# Side-chain swaps in a nanobody against a DUF1493 family protein

The target was a DUF1493 family protein from Enterobacterales: MVNNQDVIDWYNLGWNKTGKWPVTIDTSLTTGRYVWVWETGEEIMTSYFKTFGVDTEGFNFLKYWPDEKGMIPNFLLPKSCRVKYIEPAPLTLRMLAESARAGKWLYD

The starting binder was this nanobody, numbered straight along its chain: EVQLLESGGGEVQPGGSLRLSCAASGFTVSSAIMHWYRQAPGKQREWVSTIFFNGNTYYASSVKGRFTISRDNAKNTLYLQMSSLRAEDTAVYYCAKNDYHRGLIWTEYYWGQGTLVTVKP

Predicted complex (target, then binder):
């Protein structure tokens, strides 16, 4: 059974090797203080689905990274300057852990 | 200590040109995400342009085709070349950065003090 700490450890090992920022089960990949760009988010999710054997059916990448590939993330713009802005949905390690326990993506 | 020091502002006629500079210290401009923002009197600060660590550039629709963001890594300096200036470009222009490391962006900004650009009617 995949527990929350298994996902935290995997994430730290692959993406926070130096422990440079705090990581908890509620850490988001797409919102808050530390946010991944589109290209790296793609790499992280590919690694996640492979590592935990999670069925990818139903996972909508653009819900979490709605910007165009290679574009400046809209979260770097003041709200008043944003055109066609779609808020990224939060993508937390808790969501990853719950979907890993289920063997399938639970949040679309 | 991170410092961002803007210069190059001034008065210009409509249709004129100016080049803004932002001298950076305490970090390397080529390893950060660098921005220009501006704030007109009575308005909220608005995004103007960004250059990513990989050299890709992005512009607000209101300035695209008229403004060019660039950097000189040897001088550790960010530039904004402004041309075809209009009255609505009058603002205090700010240099800003986000920390970036291997695809991770720290969303807090470091800000310069600003340089005033006035486009006379």
């Amino acid at each position: 059974m995949v527990n929350n700490q298994d996902v935290i450890d995997w994430y730290n090992l692959g993406w926070n090797k130096t422990g440079k920022w705090p990581v908890t089960i509620d850490t988001s990949l797409t919102t808050g203080r530390y946010v991944w760009v589109w290209e790296t988010g793609e790499e992280i999710m590919t690694s996640y689905f492979k590592t935990f054997g999670v069925d990818t059916e139903g996972f909508n990448f653009l819900k979490y990274w709605p910007d165009e590939k290679g574009m400046i993330p809209n979260f770097l713009l003041p709200k008043s300057c944003r055109v066609k802005y779609i808020e990224p949905a939060p993508l937390t390690l808790r969501m990853l852990a719950e979907s890993a326990r289920a063997g399938k993506w639970l949040y679309d | 200590e991170v410092q961002l020091l803007e210069s190059g502002g001034g008065e210009v006629q409509p249709g004129g040109s100016l080049r803004l500079s932002c001298a950076a210290s305490g970090f390397t401009v080529s390893s950060a995400i660098m921005h220009w923002y501006r704030q007109a009197p009575g308005k909220q600060r608005e995004w103007v342009s960004t250059i990513f660590f990989n050299g890709n550039t992005y512009y607000a629709s209101s300035v695209k085709g008229r403004f060019t963001i660039s950097r000189d890594n040897a001088k550790n300096t960010l530039y904004l070349q402004m041309s075809s200036l209009r009255a609505e470009d009058t603002a205090v222009y700010y240099c800003a950065k986000n920390d970036y490391h291997r695809g991770l962006i720290w969303t807090e900004y470091y800000w310069g003090q600003g340089t005033l650009v006035t486009v006379k009617p």

Every structure and binding effect described here was computed, not measured.

## Trial 1: p.Glu108Thr

We begin in the binder's CDR3 loop, where threonine replaced Glu108, the salt-bridge partner of target Arg33. Predicted binding deteriorated sharply versus the running best, at this point the starting design. The variant could not be placed reliably, probably because short, neutral threonine could not supply that charge pair.

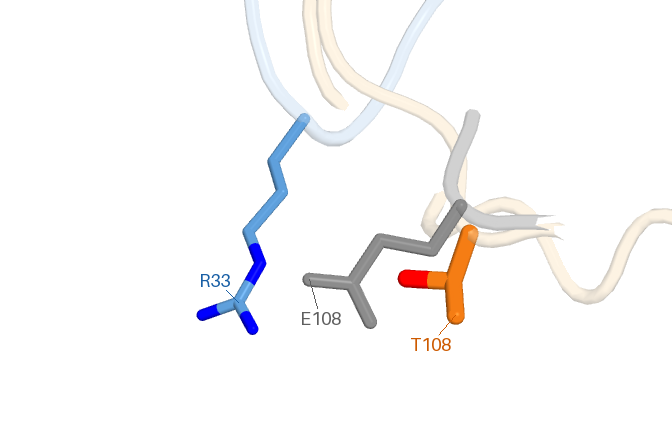
The p.Glu108Thr swap overlaid on the earlier pose, with the old side chain gray, the new one orange and target Arg33 blue. Only one of the repeated predictions is pictured each time, with dashes for its possible hydrogen bonds; the description keeps to bonds found in a majority of the models.

## Trial 2: p.Leu104Met

Binder Leu104, also in CDR3, nestled against target Trp21, Tyr34, Val35 and Trp36. Methionine here left the modelled binder about as sticky as before, and was not kept. It reached the same four residues, while binder Ile105 picked up target Pro73. A flexible, greasy chain apparently stood in well for leucine.

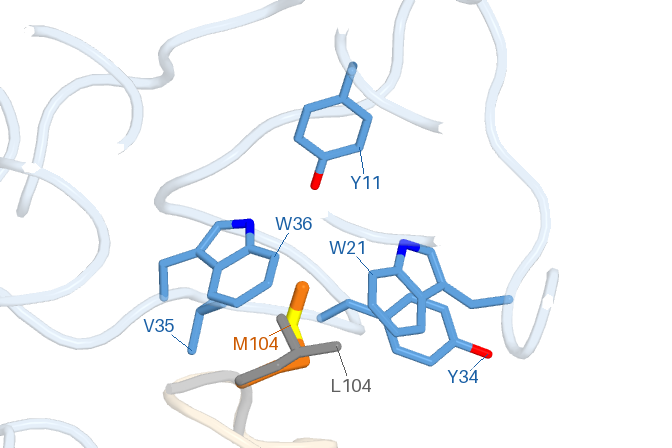
The p.Leu104Met swap among target Trp21, Tyr34, Val35 and Trp36.

## Trial 3: p.Leu104Pro

Next, proline took the place of binder Leu104 on that largely aromatic patch. The outcome was a predicted loss of binding. No trustworthy pose emerged; proline may have both covered less of the patch and distorted the loop's backbone.

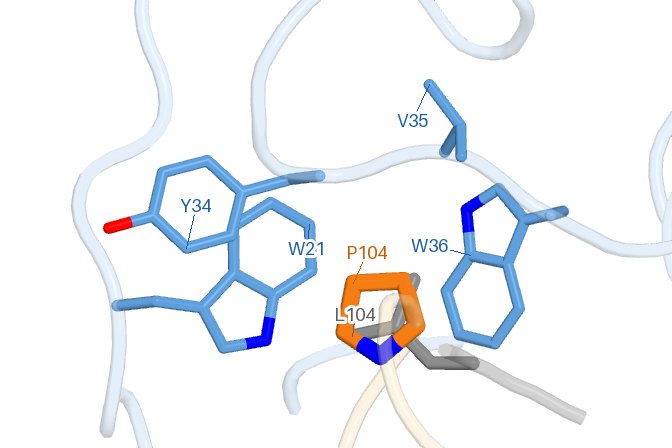
The p.Leu104Pro swap beside target Trp21 and Tyr34 through Trp36.

## Trial 4: p.Leu104Lys

What about lysine, facing the same target rings that binder Leu104 touched? In short, a large predicted setback. The complex had no dependable arrangement, plausibly because burying a charge among hydrophobic residues is costly.

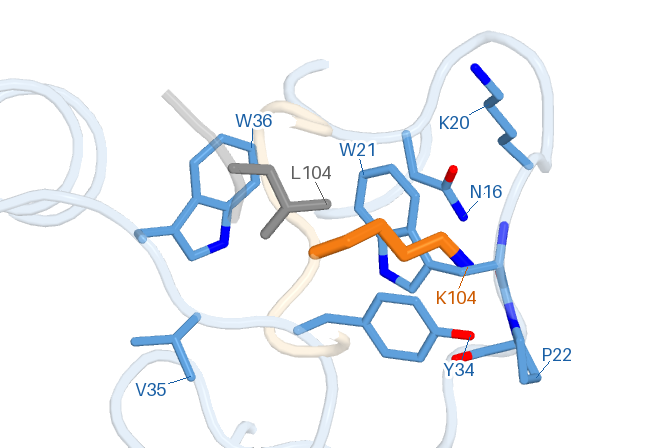
The p.Leu104Lys swap overlaid on the earlier pose, near target Lys20, Trp21, Tyr34 and Trp36.

## Trial 5: p.Phe52Ile

Let's talk about isoleucine in place of Phe52, a binder CDR2 residue that lay against target loop residues Ile72 and Pro73. It helped predicted binding, and this variant became the running best. Ile52 held only target Ile72, while binder Ile105 gained target Pro73. The smaller side chain may have let that loop settle more comfortably.

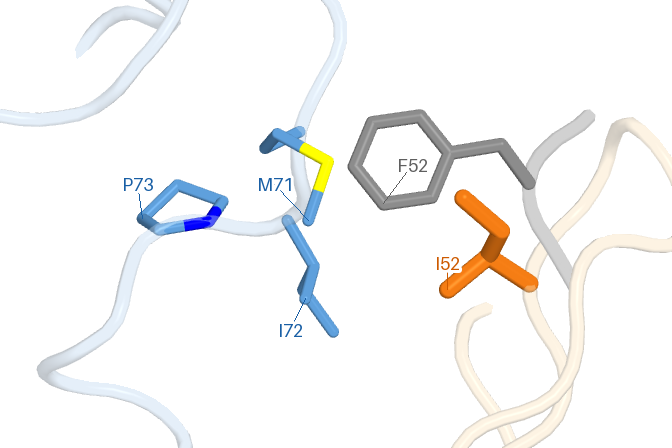
The p.Phe52Ile swap beside target Met71, Ile72 and Pro73.

## Trial 6: p.Ile33Val

In the binder's CDR1, valine replaced Ile33, which only grazed target Ile72 and Leu76. Computed binding fell below that of the running best. Valine still brushed Ile72 but no longer reached Leu76, suggesting that even this light touch was useful.

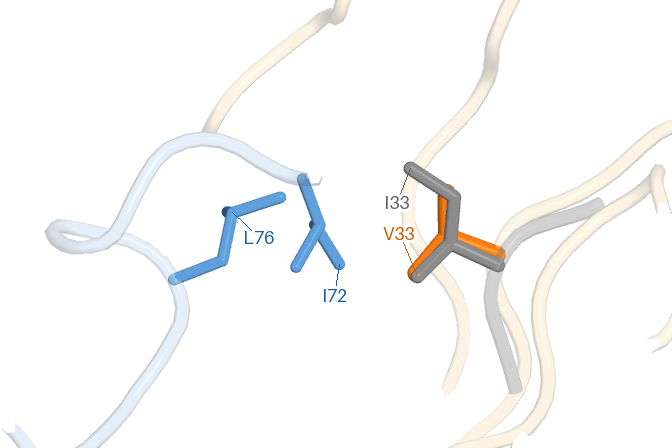
The p.Ile33Val swap near target Ile72 and Leu76.

## Trial 7: p.Gly103Leu

Binder Gly103 shared a backbone-to-backbone hydrogen bond with target Val37. Leucine here rendered the binder far less sticky in the prediction. No convincing pose was found. With the two backbones so close, there was probably no room for a bulky side chain.

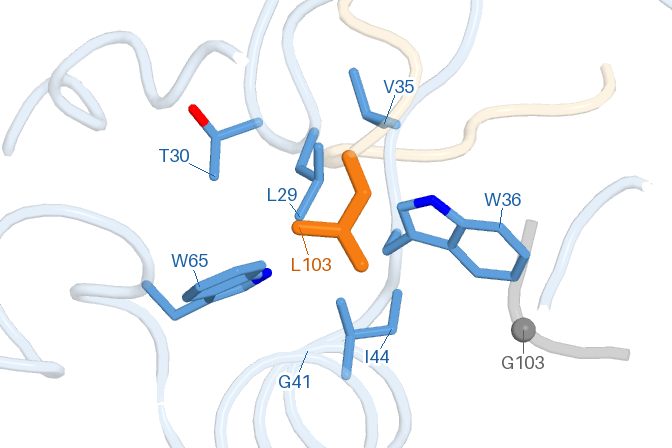
The p.Gly103Leu swap overlaid on the earlier pose, near target Val35, Trp36, Ile44 and Trp65.

## Trial 8: p.Tyr58Phe

This swap removed the hydroxyl from binder Tyr58, a CDR2 residue resting on target Ile72. The outcome was no real change in predicted binding, so tyrosine stayed. Phenylalanine kept the contact, and binder Trp106 gained one with target Arg33. The ring seemed to matter more than its hydroxyl.

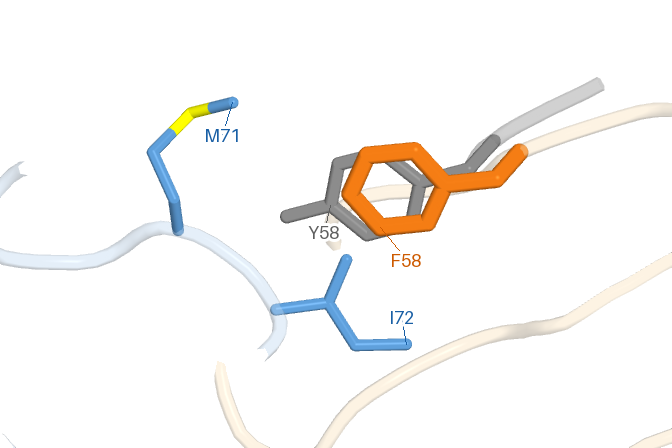
The p.Tyr58Phe swap beside target Met71 and Ile72.

## Trial 9: p.Phe53Trp

Binder Phe53, in CDR2, had no consistent contact with the target and was changed to tryptophan. The computed verdict was an improvement, and Trp53 joined Ile52 in the running best. It leaned on target Val37, the larger ring presumably spanning a gap that phenylalanine could not.

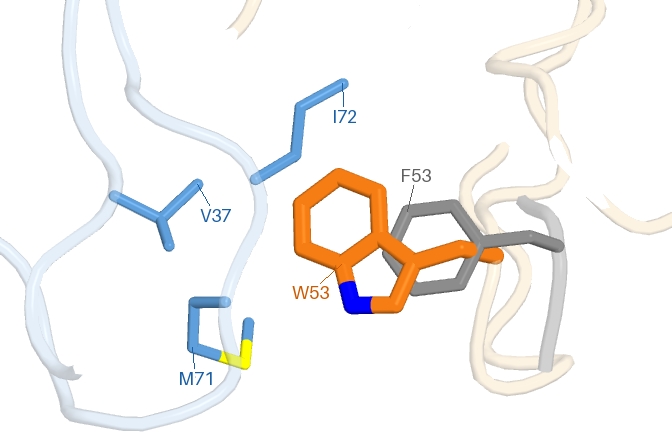
The p.Phe53Trp swap with target Val37, Met71 and Ile72.

## Trial 10: p.Leu104Pro

Let's return to proline at binder position 104, now in the updated design, where leucine still touched target Trp21 and Tyr34 through Trp36. It hurt predicted binding badly, again leaving no reliable pose. Both neighbouring binder residues made backbone hydrogen bonds to the target, and proline's rigid ring probably disturbed that pairing.

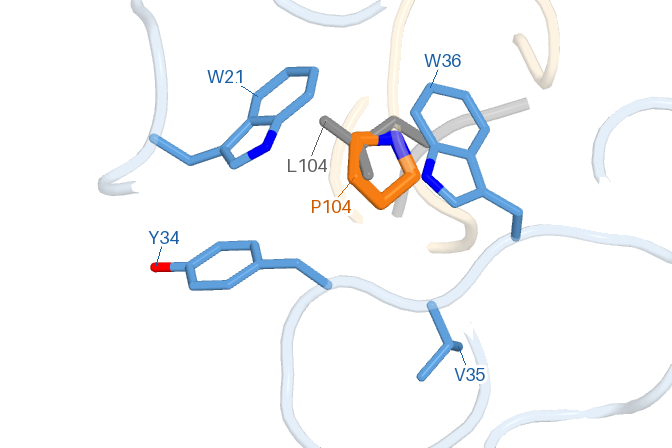
The p.Leu104Pro swap among target Trp21, Tyr34, Val35 and Trp36.

## Trial 11: p.Leu104Ile

On those same four target residues, binder Leu104 gave way to its isomer, isoleucine. Modelled binding weakened relative to the running best. Ile104 kept the three aromatic partners but lost target Val35, although binder His35 gained target Leu76 and binder Ile105 gained target Phe75. Branching nearer the backbone may have fitted the patch less well.

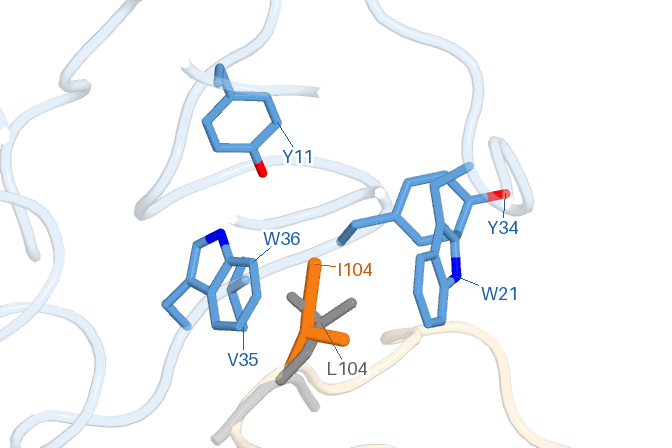
The p.Leu104Ile swap near target Tyr11, Trp21 and Tyr34 through Trp36.

## Trial 12: p.Arg102Ile

Binder Arg102, in CDR3, skimmed target Trp36 and Thr40. Isoleucine there was predicted to make the binder less sticky. Both faint contacts remained, but binder Glu108 lost its salt bridge to target Arg33. The cost may therefore have been indirect, through a shift in the loop.

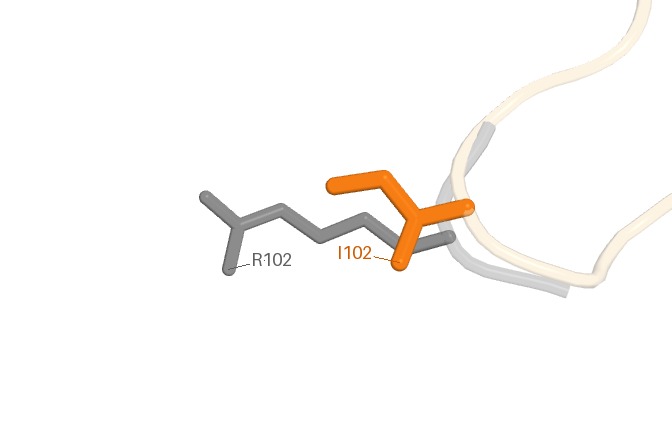
The p.Arg102Ile swap, with no target residue near enough to draw.

## Trial 13: p.Leu104Phe

Phenylalanine brought a ring to the spot where binder Leu104 met target Trp21, Tyr34, Val35 and Trp36. The result was a large loss of predicted binding. All four partners remained, so the contacts did not explain it. Perhaps the broad, rigid ring fitted only with strain.

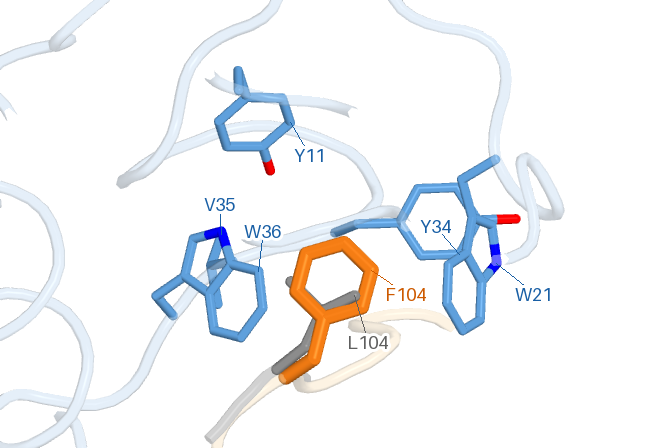
The p.Leu104Phe swap beside target Tyr11, Trp21 and Tyr34 through Trp36.

## Trial 14: p.Trp106Asp

Aspartate replaced binder Trp106, which lay against target Arg33 and Tyr34. This amounted to a predicted improvement, and the swap was carried into the running best. Asp106 kept both contacts and added a salt bridge to Arg33, against which binder Glu108 now also packed. A second negative charge probably suited that arginine better than a large ring did.

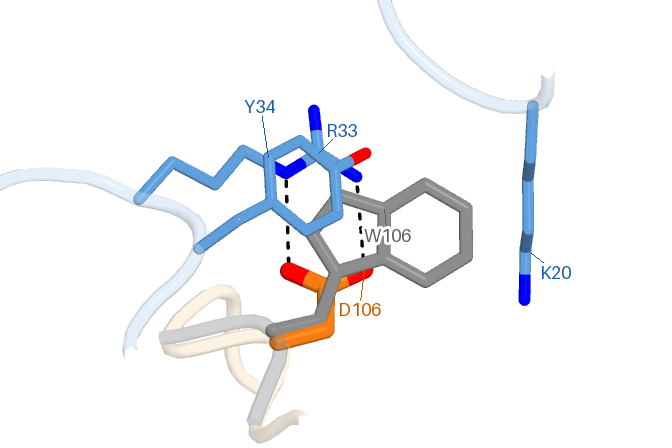
The p.Trp106Asp swap with target Lys20, Arg33 and Tyr34.

## Trial 15: p.Ile105Leu

Now consider leucine for binder Ile105, which paired its backbone with target Val35 and touched target Val37 and Pro73. It hurt computed binding. Leucine kept the hydrogen bond and Pro73, but traded Val37 for packing against target Val35, Phe75 and Leu76. Binder Trp53 also lost Val37, while binder Tyr100 gained it. The rearranged packing was apparently a poorer fit.

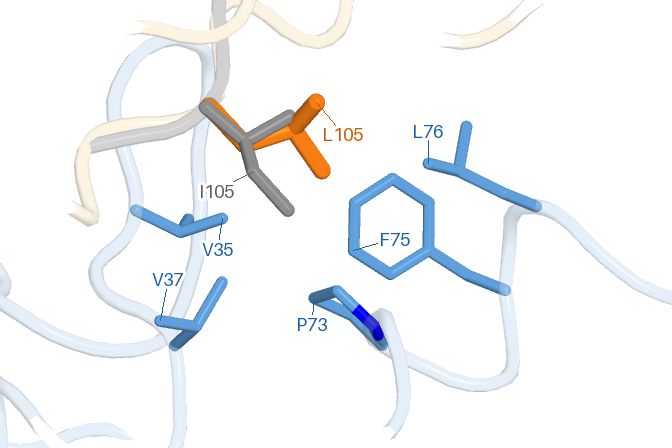
The p.Ile105Leu swap among target Val35, Val37, Pro73, Phe75 and Leu76.

## Trial 16: p.Trp53Gln

Glutamine replaced binder Trp53, which rested on target Val37. Predicted binding declined against the running best. Gln53 found no lasting partner, and binder Tyr58 lost target Met71. Like phenylalanine before it, glutamine probably lacked the size to fill the space beside Val37.

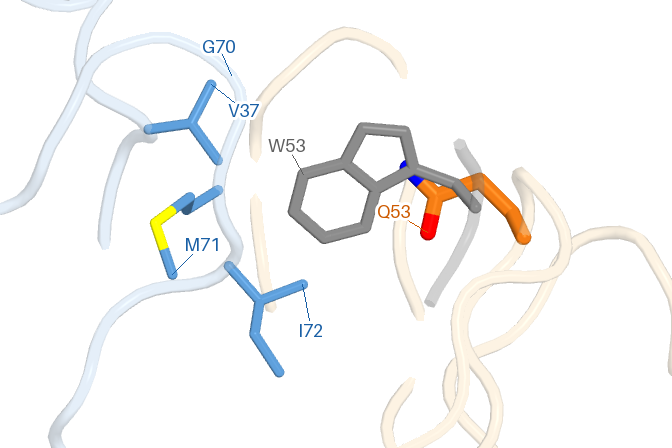
The p.Trp53Gln swap near target Val37, Gly70, Met71 and Ile72.

## The overall best and what the predictions favored

The best design carried p.Phe52Ile, p.Phe53Trp and p.Trp106Asp. Its predicted binding was far better than the starting design's, and its interface was modelled with confidence.

Its sequence was: EVQLLESGGGEVQPGGSLRLSCAASGFTVSSAIMHWYRQAPGKQREWVSTIIWNGNTYYASSVKGRFTISRDNAKNTLYLQMSSLRAEDTAVYYCAKNDYHRGLIDTEYYWGQGTLVTVKP

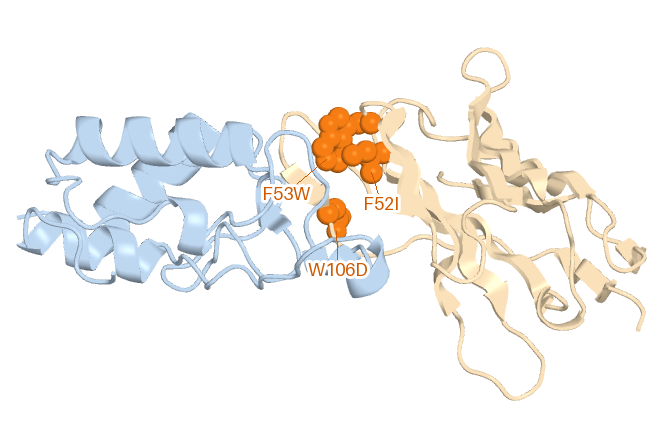
The final complex, with the target pale blue, the binder pale orange and the side chains that differ from the start as orange spheres.

So what did this target want? Along its Tyr34 to Trp36 strand and the flanking loops, the predictions favored close backbone pairing through binder Gly103, Ile105 and Thr107. They favored leucine or methionine at binder position 104 for the aromatic patch, and isoleucine over leucine at 105. Target Arg33 was best served by two acidic partners, binder Asp106 and Glu108.

In the binder's CDR2, the preference was for hydrophobic side chains of suitable size: isoleucine at 52 and an aromatic ring at 58 against target Ile72, and tryptophan at 53 to reach target Val37. Binder Trp47 and Tyr109 added packing around target Leu76 to Cys81, though neither was varied.

As for what to avoid in the binder, the predictions argued against bulk at 103, against proline, lysine, isoleucine or phenylalanine at 104, and against shrinking 53 or removing the acid at 108. They also favored keeping binder Ile33 and Arg102 over the replacements tried, however lightly those two touched the target.